Client: A tryptophan sits in a loop at this site on the TrkA domain protein, beside strands bearing valines and a leucine. What suits a nanobody to that surface?

The target is: MSWPDTPEGASPEGRTGVLLVGTRGGDGPGEVLLRIRGGTETYRAYSEVPLPKGATVLVVEERPHRAVDVVAWTDPFPHS

The starting nanobody is: EVQLLESGGGEVQPGGSLRLSCAASGFTAIVPTLSWYRQAPGKQREWVSVIDILDYTSYAESVKGRFTISRDNAKNTLYLQMSSLRAEDTAVYYCVRTDYILIDGRVRKYTYWGQGTLVTVKP

The predicted pose of the binder on its target:
Amino acid sequence: MSWPDTPEGASPEGRTGVLLVGTRGGDGPGEVLLRIRGGTETYRAYSEVPLPKGATVLVVEERPHRAVDVVAWTDPFPHS
Amino acid sequence: EVQLLESGGGEVQPGGSLRLSCAASGFTAIVPTLSWYRQAPGKQREWVSVIDILDYTSYAESVKGRFTISRDNAKNTLYLQMSSLRAEDTAVYYCVRTDYILIDGRVRKYTYWGQGTLVTVKP
Repeated sequence: MSWPDTPEGASPEGRTGVLLVGTRGGDGPGEVLLRIRGGTETYRAYSEVPLPKGATVLVVEERPHRAVDVVAWTDPFPHS
Repeated sequence: EVQLLESGGGEVQPGGSLRLSCAASGFTAIVPTLSWYRQAPGKQREWVSVIDILDYTSYAESVKGRFTISRDNAKNTLYLQMSSLRAEDTAVYYCVRTDYILIDGRVRKYTYWGQGTLVTVKP
């Protein structure tokens, strides 16, 4: 009798983070700090628009080689 | 339910200007990316411009300096101000919205396209 493997840590998809290095949109990546696996890890971050250092972002897709696609993240329930 | 409706297309002389609008309805508050794409006759659909929720923008190289994307959150409307128009800008222009929704730790991407509005640049 064998048990299925326990999944390895969590995917970065769906996590939020803060840019340590701003992105340049189509001109190249920045760096995002993610809280993952009980700690923090840095990933290269790609976005459609240039986003500044310090921006809060949502990871929408993982790329190979410790990279992610991100979008700007805001409170989904703004003050209204 | 969810709708995107473009307007403002038409014929214009080279060097002219047009302002495209895209009215959105039926959407809820989520993290959207709003874009313009275009498709000229016999060519592949191409990206033109994008704006995010924080109003950061990006443009295709072929339109930088001539087109400006913007939006009015109070009117739930996306705009493309087009200036210094050229024959190669002739295309059907599409408003596109991409929403990201988190379900069970996975991000689901939903993409919505308008019907398009024709821009013709003629002598």

Consultant: Every structure and binding effect here is a computed prediction, with no laboratory measurement behind it. Each round makes replacements in the baseline, meaning the best nanobody so far.

Client: Start with Y56P in CDR2, where the tyrosine rests against the target's V49, L51 and P52. Does predicted binding rise?

Consultant: No, it falls sharply, and no reliable bound arrangement emerges. Proline removes a broad ring from a nonpolar patch and constrains the backbone, and either could explain the loss. Y56 stays.

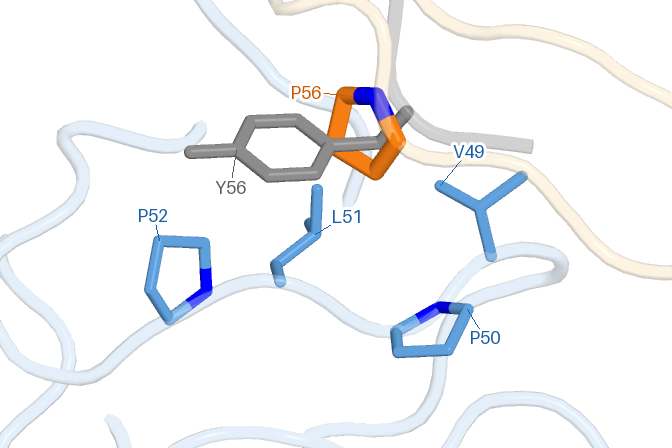
Y56P is shown near target V49, P50, L51 and P52, with the old side chain gray, the new one orange and target residues blue. Throughout, dashed lines are the polar contacts of just the one model drawn; a bond that most other predictions lack is treated as absent in the text.

Client: The binder's L54 lies against target A72, while its T57 grazes target V49 and P50. Is L54V with T57Q deleterious?

Consultant: Yes, the pair is predicted to be deleterious and is dropped. Q57 remains peripheral, and V54 hardly reaches target A72. The shorter side chain may give up useful packing, though neither replacement is tested alone.

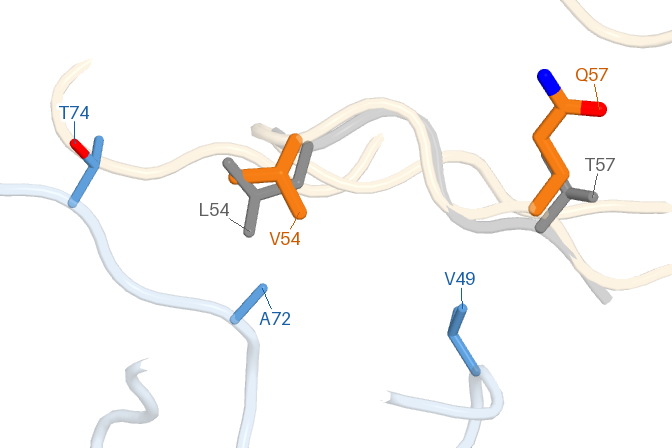
L54V and T57Q are shown with target V49, A72 and T74.

Client: Our T33 in CDR1 has no stable contact, and our I53 sits against target A72 and T74. Does T33V with I53S improve recognition?

Consultant: No, predicted recognition is about the same, so the baseline stands. V33 brushes target E48, and S53 only skims A72 and T74. The isoleucine's packing may be dispensable, or the two effects may cancel.

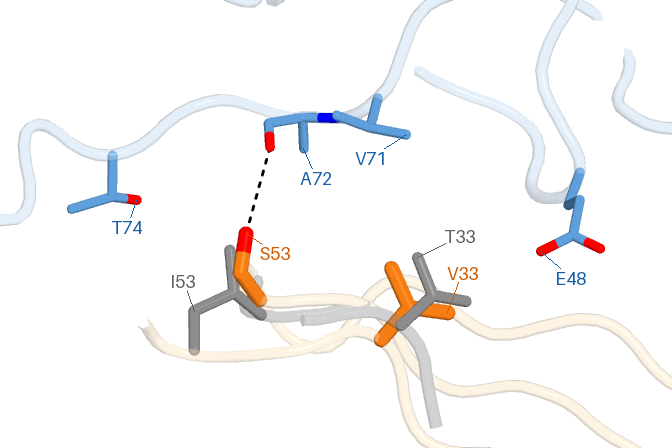
T33V and I53S are shown with target E48, V71, A72 and T74.

Client: In CDR3, L102 lies on target G14. Would you expect L102F to help engagement?

Consultant: No, modelled engagement seems unaffected, and L102 stays. Phenylalanine meets the same glycine, which offers only backbone, so the larger ring apparently finds nothing more to cover.

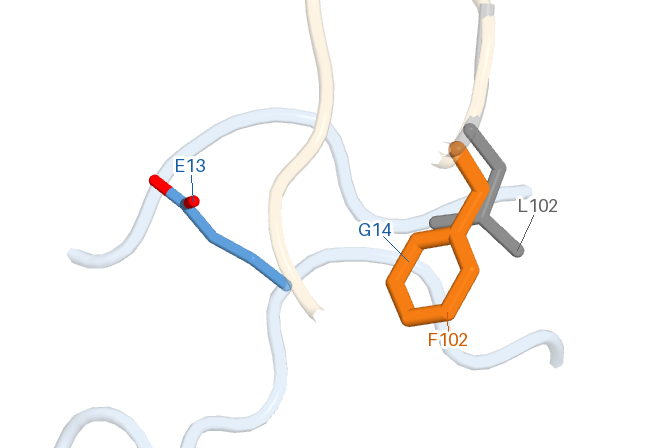
L102F is shown with target E13 and G14.

Client: Rate I53F with L54K: helps, hurts or neutral? Both original residues contact target A72, and I53 also meets target T74.

Consultant: Neutral in the prediction, so neither is kept. F53 adds target W73 to its contacts, while K54 scarcely touches A72. A gain from the aromatic ring might offset the loss of leucine's packing.

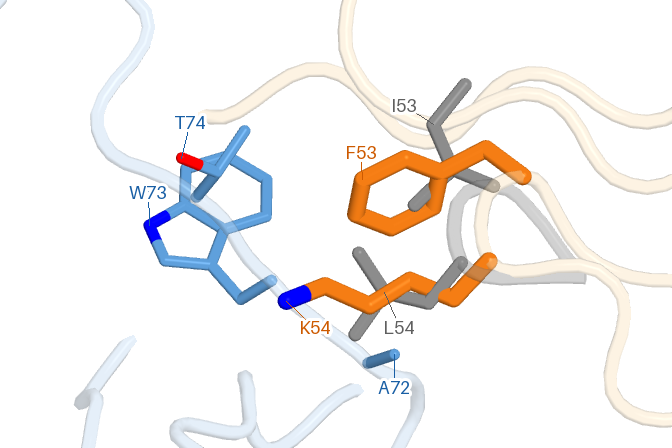
I53F and L54K are shown with target A72, W73 and T74.

Client: The binder's V50 only brushes target E48 and V49. Does binding rise after V50F?

Consultant: No, predicted binding falls steeply, with no trustworthy placement on the target. A lightly contacting position need not have spare room: the ring may crowd the interface or the nanobody's own neighboring residues. V50 stays.

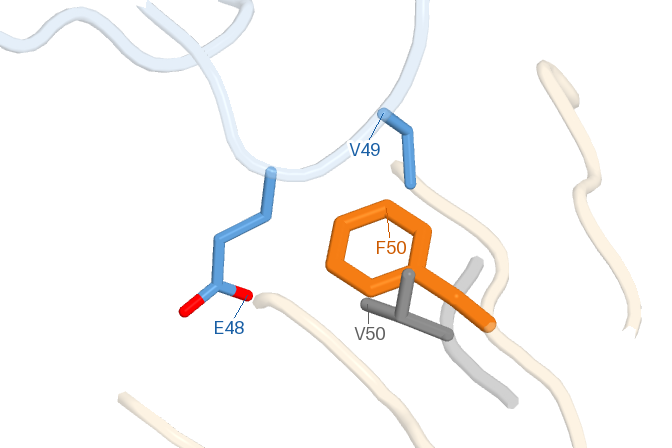
V50F is shown with target E48 and V49.

Client: In CDR1, I30 has no lasting contact and V31 leans on target W73. Is I30P with V31N deleterious?

Consultant: No, it is predicted to be advantageous, and both join the baseline. P30 settles against target P76. N31 keeps the W73 contact and hydrogen-bonds to target T74, including its backbone. Asparagine's amide can satisfy exposed polar groups as valine cannot, and proline may steady the loop, but their contributions cannot be separated.

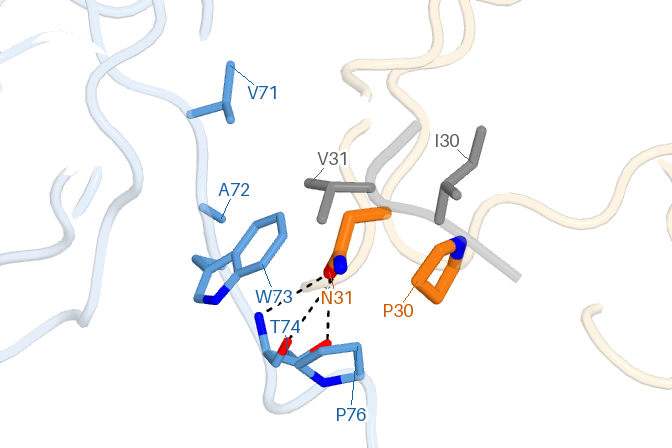
I30P and V31N are shown with target V71, A72, W73, T74 and P76.

Client: Our N31 now engages target W73 and T74, and our Y100 covers target V60 and V71. Does N31H with Y100F improve recognition?

Consultant: No, predicted recognition worsens greatly, leaving no dependable bound structure, and both are dropped. Histidine may not reproduce the amide's hydrogen bonds, and phenylalanine lacks tyrosine's hydroxyl. Either could be responsible.

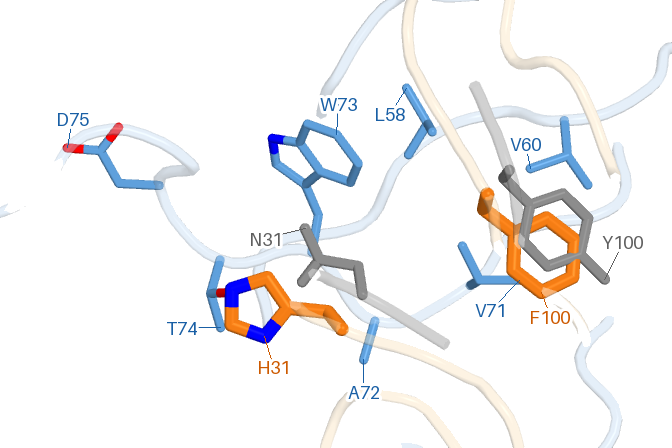
N31H and Y100F are laid onto the earlier design's pose, with target L58, V60, V71, W73 and T74 among the residues drawn.

Client: Would you expect D52Y with Y100Q to help? D52 rests on target V49, and Y100 on target V60 and V71.

Consultant: No, it is expected to hinder engagement, so the baseline holds. Y52 hydrogen-bonds to target E48 and contacts V49, V71 and A72, while Q100 retains only target V60. The binder's L54 also loses target A72, and its Y56 loses target V49. The new ring seems to gain contacts at its neighbors' expense, though glutamine's polarity could also cost something.

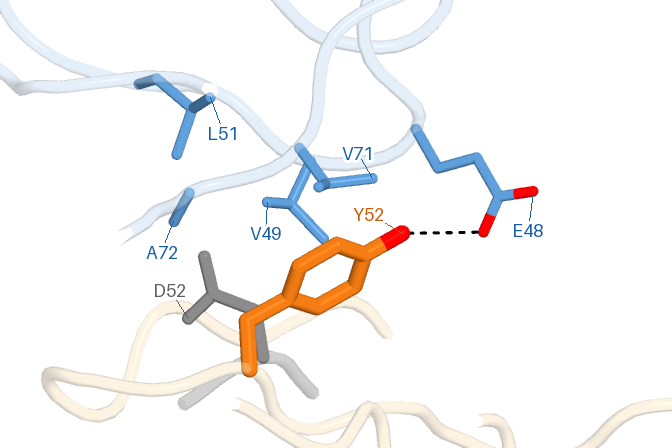
D52Y is shown with target E48, V49, L51, V71 and A72.

Client: In this baseline, our T33 just grazes target E48. How do you rate T33L?

Consultant: It helps predicted binding and is carried forward. L33 still only grazes E48, so the contacts do not explain the gain.

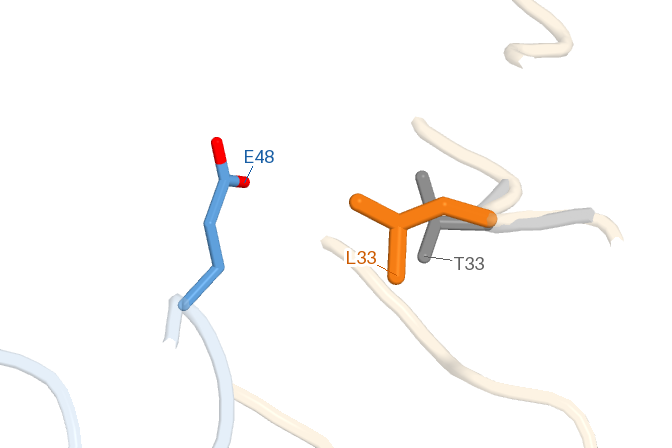
T33L is shown with target E48.

Client: Take Y100L alone, replacing the ring that spans target V60 and V71. Does binding rise?

Consultant: No, computed binding stays flat, and Y100 remains. L100 keeps target V71 but loses V60, while the binder's V107 picks up target L58. Apparently a sizeable nonpolar side chain can serve here without a ring or hydroxyl.

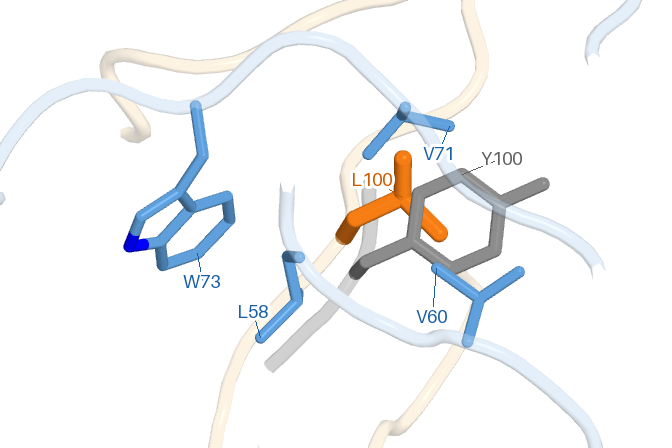
Y100L is shown with target L58, V60, V71 and W73.

Client: Our V107 in CDR3 nestles against target E13 and V60, with a backbone hydrogen bond to E13. Is V107S deleterious?

Consultant: Yes, it is predicted to be, so valine stays. S107 keeps the same partners and the hydrogen bond, so the contacts alone give no explanation. A small polar side chain plausibly buries target V60 less well.

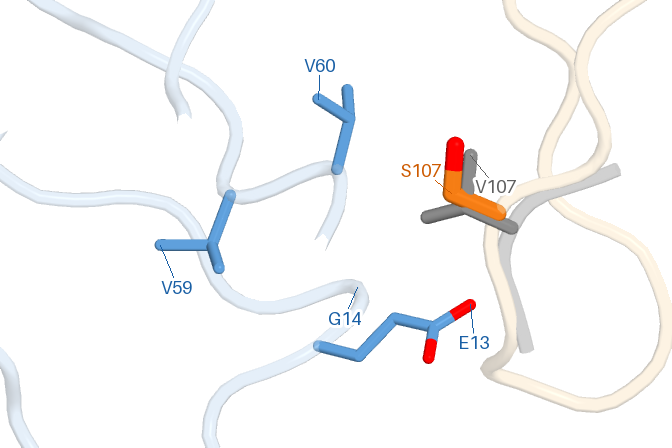
V107S is shown with target E13, G14, V59 and V60.

Client: Our P32 makes no consistent contact, and our I53 now lies against target A72 and W73. Does P32N with I53S improve recognition?

Consultant: Yes, predicted recognition improves, and this becomes the baseline. Neither new residue holds a steady contact. Instead, the binder's L102 gains target W73, and its V107 gains target L58 while losing the hydrogen bond to E13. The loops may be resettling in a way that favors CDR3 packing. I53S brings no gain alongside T33V, but that baseline differs, so P32N cannot take sole credit.

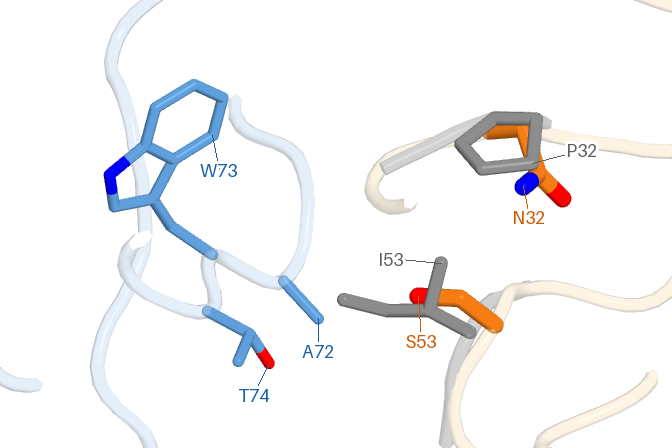
P32N and I53S are shown with target A72, W73 and T74.

Client: Our L33 now presses against target E48. Would you expect going back, with L33T, to help?

Consultant: No, modelled engagement seems unaffected, and L33 is retained. Threonine makes only glancing contact with E48. That packing appears to matter little, and leucine's earlier advantage may depend on the surrounding sequence.

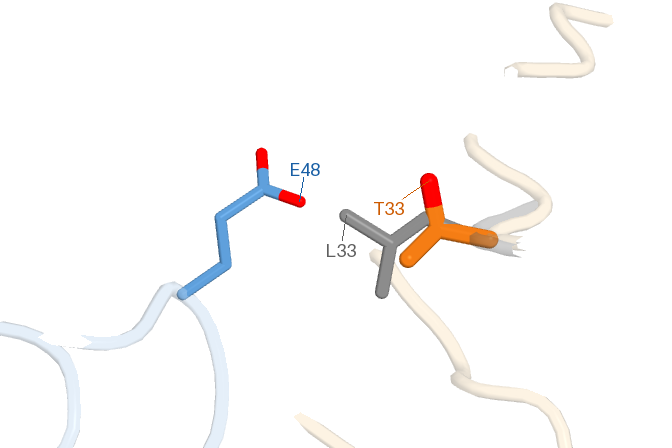
L33T is shown with target E48.

Client: Rate G105L with V107M. The glycine skims target E13 and G14, and the valine contacts target E13, L58 and V60.

Consultant: It hurts predicted binding and is not kept. L105 finds no stable partner, while M107 keeps valine's contacts and regains the backbone hydrogen bond to target E13. Our P30 and N31 gain packing against target T74, and N31 also reaches target L58. However, our L102 loses target L58 and W73, and our V50 loses target E48. Added bulk or lost glycine flexibility may shift CDR3 unfavorably.

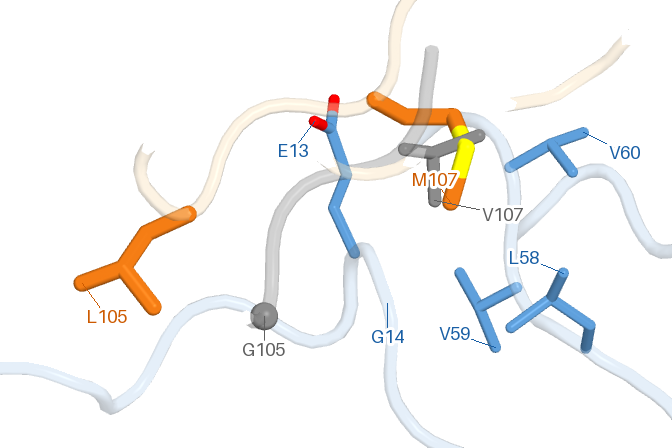
G105L and V107M are shown with target E13, G14, L58, V59 and V60.

Client: Our S58 sits against target V49, and our Y100 still covers target V60 and V71. Does binding rise after S58G with Y100R?

Consultant: No, predicted binding falls a long way, and neither is kept. G58 barely reaches target V49 and P50. R100 still meets both valines, our V50 gains target V49, and our V107 regains its hydrogen bond to target E13. Placing a charge on nonpolar surface is probably costly, but glycine could also loosen CDR2.

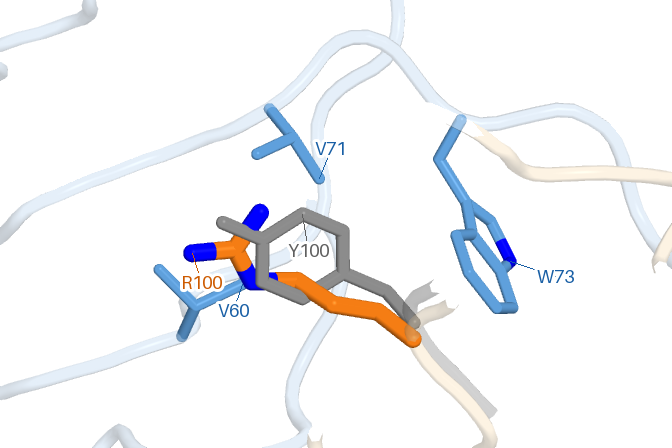
Y100R is shown with target V60, V71 and W73.

Client: Which design comes out best overall?

Consultant: The one carrying I30P, V31N, P32N, T33L and I53S. It is predicted to bind far better than the start, with moderate confidence in its modelled interface.

Its sequence is: EVQLLESGGGEVQPGGSLRLSCAASGFTAPNNLLSWYRQAPGKQREWVSVIDSLDYTSYAESVKGRFTISRDNAKNTLYLQMSSLRAEDTAVYYCVRTDYILIDGRVRKYTYWGQGTLVTVKP

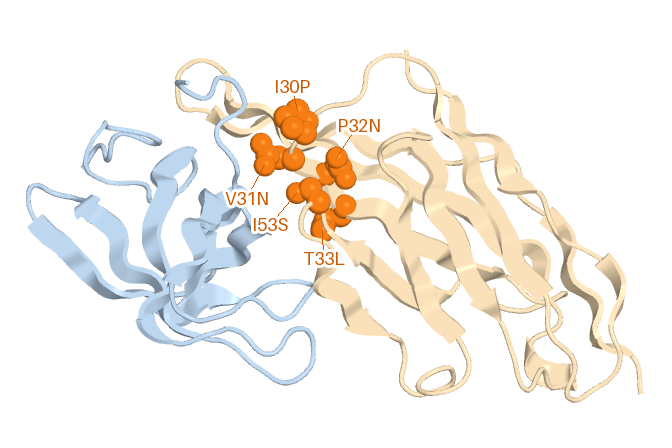
The whole final complex shows the target in pale blue and the binder in pale orange, with side chains that differ from the start as orange spheres.

Client: So what does this target want from a binder?

Consultant: The predictions favor nonpolar CDR3 side chains over the target's strands. Binder Y100 covers target V60 and V71, with leucine doing about as well. Binder L102 meets target G14, L58 and W73, and binder V107 meets target E13, L58 and V60, where valine outperforms serine.

In CDR1, they favor the pairing of P30 against target P76 with N31, a small amide that lies on target W73 and hydrogen-bonds to the T74 backbone. In CDR2, they favor Y56's ring across target V49, L51 and P52, compact D52 and S58 beside target V49, and L54 on target A72. The binder's polar N32 and S53 seem to help indirectly as a pair, while its position 33 is fairly tolerant.

They argue most clearly against proline at binder position 56 and phenylalanine at 50. Glutamine or arginine at 100, histidine at 31, glycine at 58 and extra bulk at 52, 105 or 107 also look unfavorable, though only from paired replacements. New contacts or hydrogen bonds appear to be a poor trade when they disturb the existing nonpolar packing.